The target was dihydrofolate reductase from Bacteroidota, the enzyme that reduces dihydrofolate to tetrahydrofolate. The site spanned helices, strands and loops, with nonpolar side chains lying among glycines and many charged residues.

Target sequence: MSLIVARAQDNAIGKDNDLLWKIKDDLKLFKSTTAGHVVIHGRKSFESIGRPLPNRSNIIITRNKDYKAKGAFVTNSLEEAIELGHQLEQNGEIFILGGAEIYRQSLDLVDRMYLSEVKSEFPEADAYFPEPNLIGWEQTQCVPYEANEVNEFAFDFCIWEK

The binder was an 88-residue miniprotein with three helices.

Starting sequence: HLEYTKEELEEFLQIFIFRNALVYDSANGGNEDLEDDEDLSEEEREAKIASRLKFRERVIKDFLEFFGVSEEDISSEFKNQILESAKQ

All structures and changes in binding described here were computed, and none was checked by experiment. Each variant was made from the running best, initially the starting design, and compared with it.

R56F replaced an arginine in binder helix 2 that lay against target S48 and hydrogen-bonded to the backbone of E47 and S48. The variant was predicted to bind better and became the running best. The phenylalanine gave up those hydrogen bonds but still rested on S48, while binder Q14 gained contacts with target L53 and the R51 backbone. A nonpolar ring may have covered this surface at a lower cost in desolvation than a charged group.

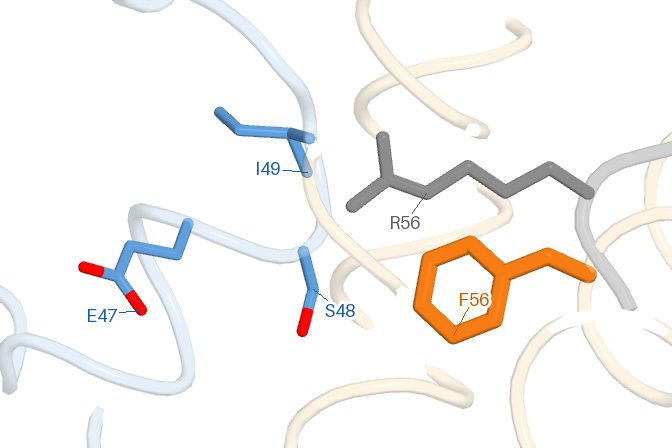
R56F beside target E47, S48 and I49, with the old side chain in gray, the new one in orange and target residues in blue. Only one of the repeated predictions is pictured each time, with dashes for its possible hydrogen bonds; some don't hold up in repeat predictions, and the text doesn't count them.

F78D put a carboxylate in helix 3, where phenylalanine had leaned on target R51. The computed effect on binding was unfavorable. The aspartate formed a salt bridge with R51, but binder E10 lost its own bridge to that arginine, and Q14 lost its bond to the R51 backbone. One ion pair apparently displaced another, leaving nothing to repay the lost aromatic packing.

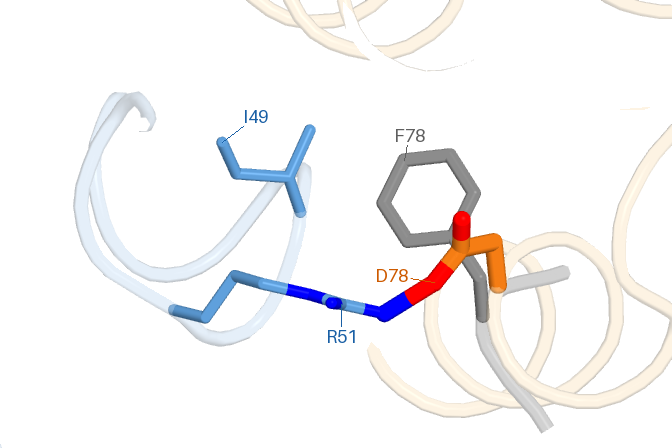
F78D with target I49 and R51.

Y4W/E11D altered a loop tyrosine that hydrogen-bonded to target K28, and a helix 1 glutamate that touched target P54 and formed salt bridges with target K31 and R56. After these mutations, the binder was expected to bind more loosely. The tryptophan lay against target K24. The aspartate kept both bridges but no longer reached P54, and binder Q14 lost its bonds to the target backbone. The shorter acid may have pulled the helix out of position, although the tryptophan could equally have been responsible.

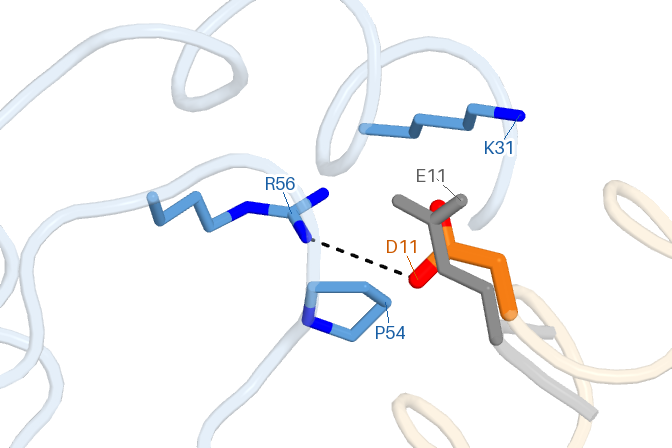
E11D with target K31, P54 and R56.

Y24Q/D25I changed neighbors in helix 1: a tyrosine that grazed target D16 and an aspartate hydrogen-bonded to target S45. With both in place, the modelled interaction was about as strong as before, and the running best was retained. The glutamine brushed target N17, and the isoleucine met K44. Binder L22 and V23 gained packing while F16 and F18 lost some, so the changes may have cancelled.

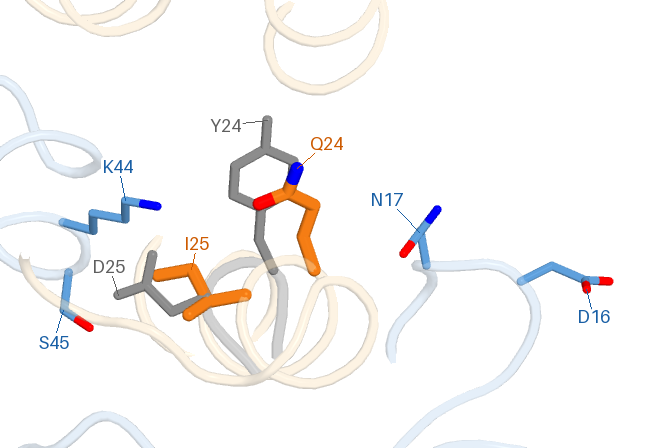
Y24Q and D25I with target D16, N17, K44 and S45.

S85N enlarged a helix 3 serine that touched target E47 and hydrogen-bonded to its backbone. Relative to the running best, it seemed to leave predicted complex formation unaffected, and it was not kept. Asparagine also bonded to the E47 backbone, which suggested that either small polar side chain could serve.

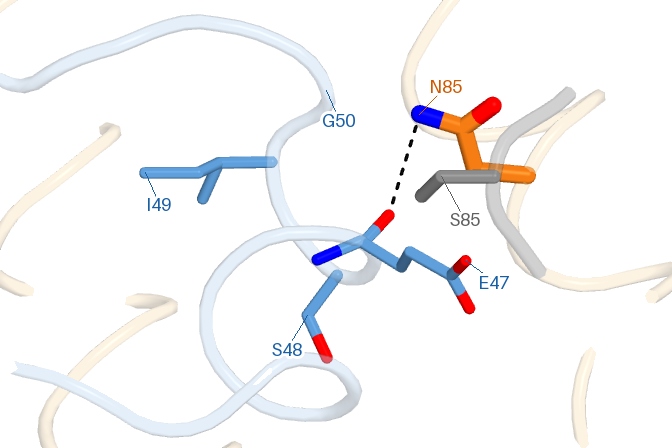
S85N with target E47, S48, I49 and G50.

L22P introduced proline into helix 1, where leucine had rested on target G98. The prediction was essentially unaltered binding, and leucine stayed. The proline contacted target G14, and binder D25 lost its hydrogen bond to target S45. Proline usually strains a helix, and the contacts did not explain why it was tolerated.

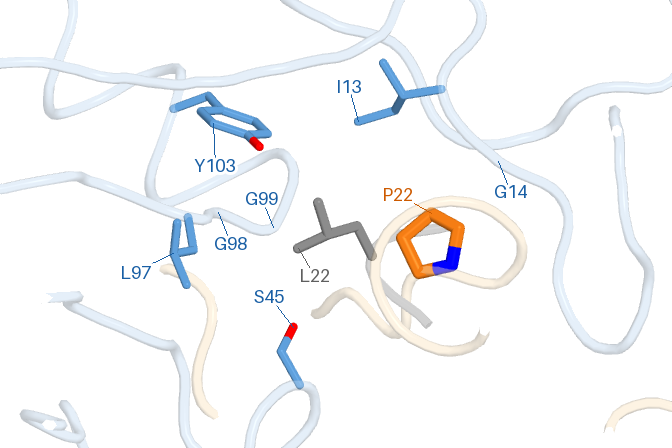
L22P with target G14, S45, G98 and neighboring residues.

F66L removed a ring from helix 2 that had contacted target K22, I23, K24 and V150. This variant was predicted to bind better, and the mutation was carried forward with R56F. Leucine kept these partners except I23. Elsewhere, binder R19 settled against target D26 and binder F55 against target L19, though some other contacts lapsed. The smaller side chain perhaps let the binder seat more comfortably while still covering the valine and the aliphatic stems of the lysines.

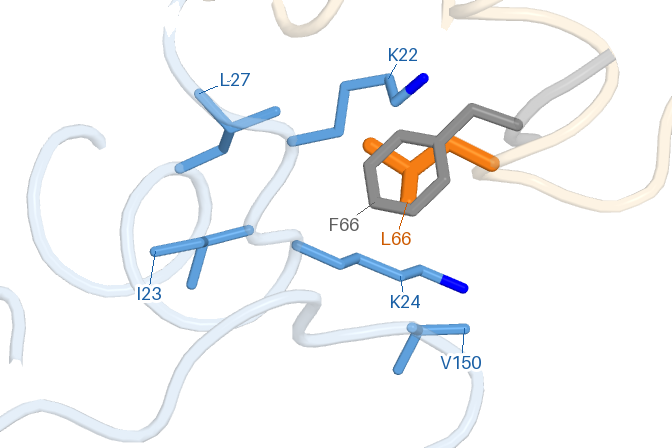
F66L with target K22, I23, K24, L27 and V150.

F16Y added a hydroxyl to a helix 1 ring that sat among target L19, K22 and L27. Its effect on modelled binding was unfavorable. The tyrosine retained only L27, and binder E11 lost its salt bridge to target K31. A hydroxyl needs both room and a hydrogen-bonding partner, and this largely nonpolar patch may have offered neither.

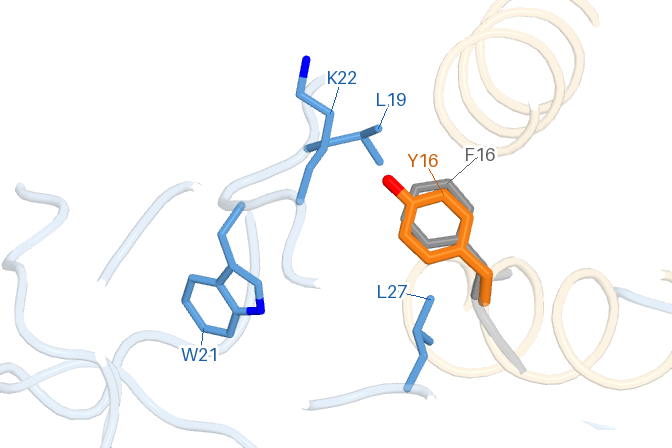
F16Y with target L19, W21, K22 and L27.

F18I/S26A reduced two side chains in helix 1. The phenylalanine had lain against target H41 and S45, while the serine had only skimmed target E101. After the pair of mutations, the binder was expected to bind more tightly, and both joined the running best. The pose shifted: the isoleucine nestled among target F30, I49 and L53, and the alanine lightly touched target I13, A100, A127 and Y128. Binder Q14 gained a bond to the backbone of target I49, although binder F16 drew away from target L19 and K22. Matching a branched aliphatic residue to a hydrophobic cluster was a plausible source of the gain, but neither mutation was tested alone.

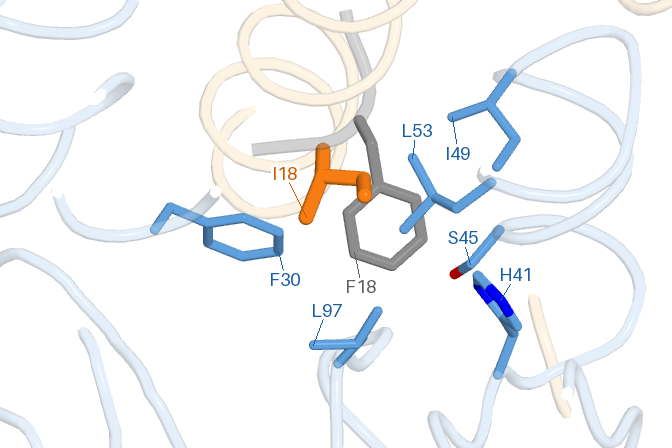
F18I with target F30, H41, S45, I49, L53 and L97.

Q88E charged the side chain of the binder's C-terminal residue, which had touched target E47 and bonded through its backbone to target K44. The computed interaction was preserved at about the level of the running best, and the mutation was set aside. The glutamate formed a salt bridge with target R43 but also lay near the negative E47, so attraction and repulsion probably offset each other.

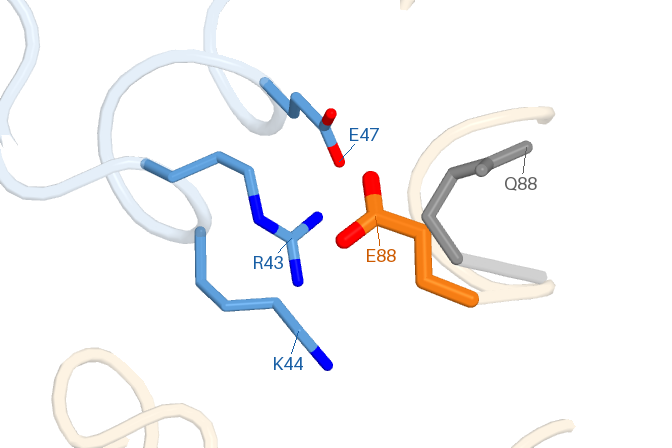
Q88E with target R43, K44 and E47.

Y4F/D62N took the hydroxyl from the tyrosine bonded to target K28, and the charge from a helix 2 aspartate that paired with target K22 while lying close to target D18. Complex formation appeared unaffected in the prediction, and the running best stood. The new residues still leaned on K28 and K22, respectively, and binder E3 gained a salt bridge to K28. Neutralizing the aspartate removed a repulsion along with an attraction, which may have made for an even trade.

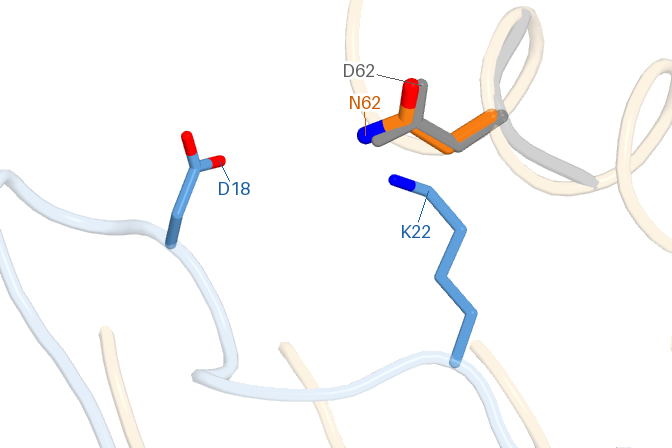
D62N with target D18 and K22.

V23N placed an amide in helix 1, where valine had fitted against target I13, G14, N17, D18 and L19. The calculation indicated impaired binding. The pose moved, the asparagine contacted only target D16, and binder L22 lost its hold on target A100 and Y103. The polar group was probably a poor substitute for a compact nonpolar one in this niche.

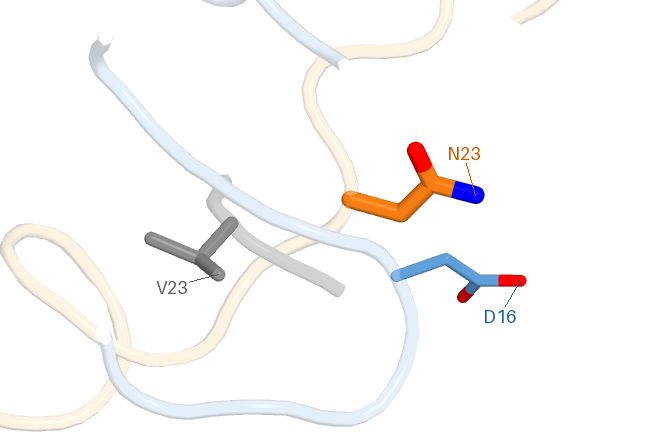
V23N with target D16, the old binder being laid onto the new pose.

V23T kept the branched shape of the same valine, exchanging a methyl for a hydroxyl at its contact with the target stretch from I13 to L19. The variant was predicted to bind worse. Threonine held on to I13 and G14 only, the pose again shifted, and binder L22 again left target A100 and Y103. Since even this close steric mimic fell short, the position seemed to depend on nonpolar character.

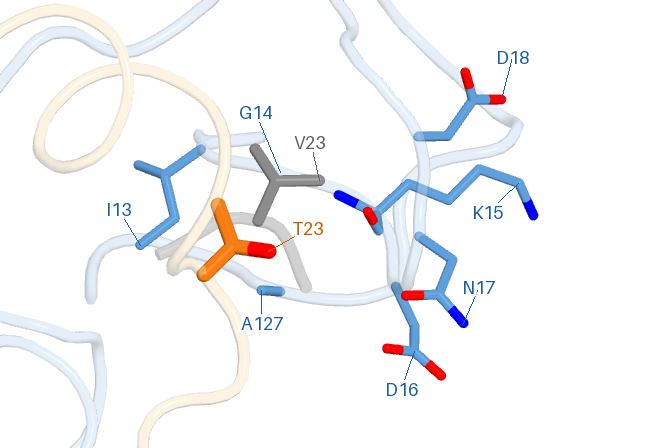
V23T with target I13 through D18 and A127.

F12I/R58L changed a helix 1 phenylalanine that spanned target L27, K28 and K31, and a helix 2 arginine that paired with target D18 and bonded to the N17 backbone. With these mutations, looser binding was expected. The isoleucine reached only L27, and the leucine made no lasting contact with the target. Either the smaller packing surface or the missing polar anchor could have accounted for the decline.

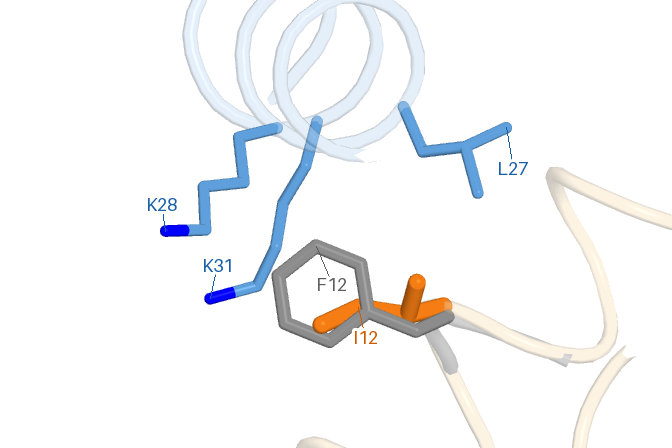
F12I with target L27, K28 and K31.

R52W replaced a helix 2 arginine that stood near the like charge of target K44. Once it was made, the modelled interaction remained about as strong as in the running best, which was retained. The tryptophan lay against K44, and the backbone of binder S85 gained a hydrogen bond to that lysine. These apparently helpful contacts did not explain the lack of a gain.

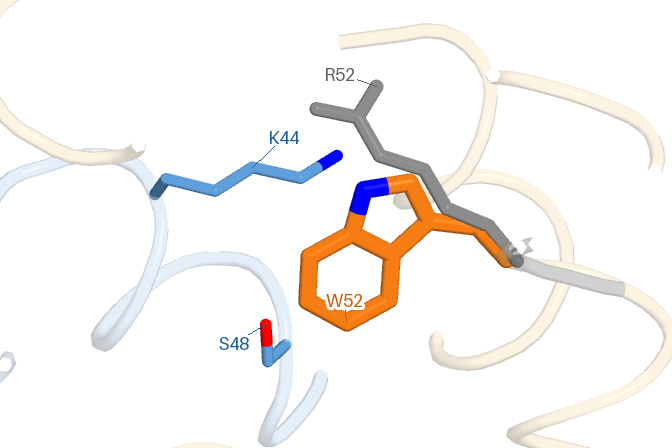
R52W with target K44 and S48.

A26L/R58P enlarged the helix 1 alanine that grazed target I13, A100, A127 and Y128, and substituted proline for the arginine tied to target N17 and D18. Relative to the running best, the pair was predicted to disfavor complex formation. The leucine pressed against I13 and A100, whereas the proline found no stable partner. Both variants lacking binder R58 had thus fared worse, consistent with a useful role for it, but each carried a second mutation, and proline may also have disturbed helix 2.

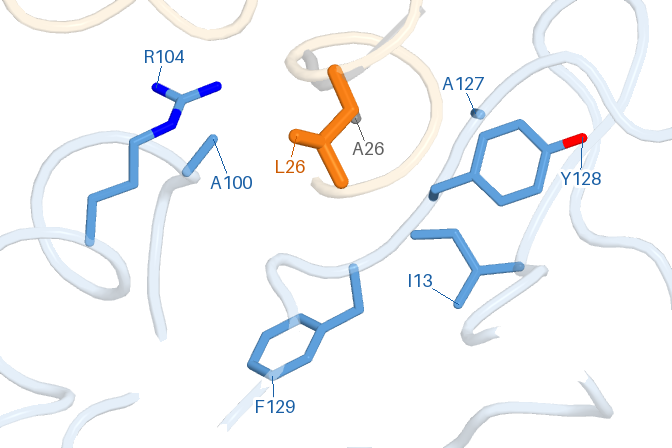
A26L with target I13, A100, R104, A127, Y128 and F129.

The best design of the series combined F18I/S26A/R56F/F66L, and its predicted binding was far better than that of the start.

Final sequence: HLEYTKEELEEFLQIFIIRNALVYDAANGGNEDLEDDEDLSEEEREAKIASRLKFFERVIKDFLELFGVSEEDISSEFKNQILESAKQ

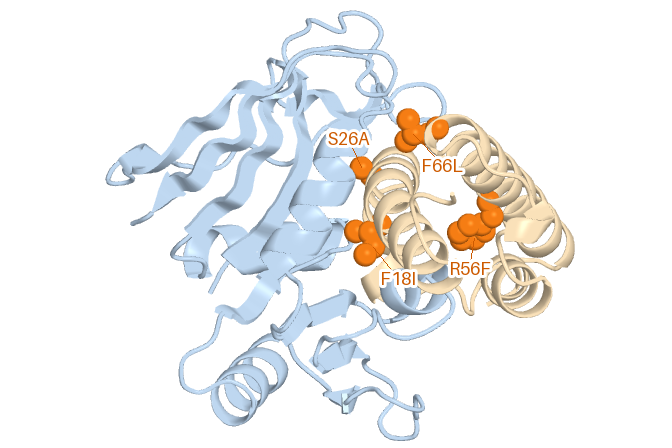
The whole final complex, with the target in pale blue, the binder in pale orange and the side chains that differ from the start as orange spheres.

Against this target, the predictions favored a binder anchored by a largely nonpolar face on helix 1. Binder F12, I15 and F16 covered the target helix around L27, I17 and I18 met target I49, and L22 and V23 gathered around target I13. Position 23 preferred valine to polar residues of similar size, and position 16 preferred a ring without a hydroxyl. Isoleucine at 18 and alanine at 26 were favored as a pair. On the other helices, the preferred residues were also hydrophobic: phenylalanine at 56 against target S48, leucine at 66 by target V150, and phenylalanine at 78 against target R51.

Polar contacts complemented this packing in the confidently modelled final interface. Binder E11 paired with target K31 and R56, binder R19 with target D26, and binder R58 with target D18, while binder Q14 bonded to the target backbone. The binder's acidic loop from E32 to D37 faced target R43, K44 and R63, though no variant probed it. The predictions argued against polar residues at 23, tyrosine at 16 and aspartate at 78 and, less certainly because the mutations came in pairs, against shortening E11, shrinking F12 or removing R58. New salt bridges at 78 and 88 brought no predicted benefit, whereas every favored variant introduced nonpolar side chains.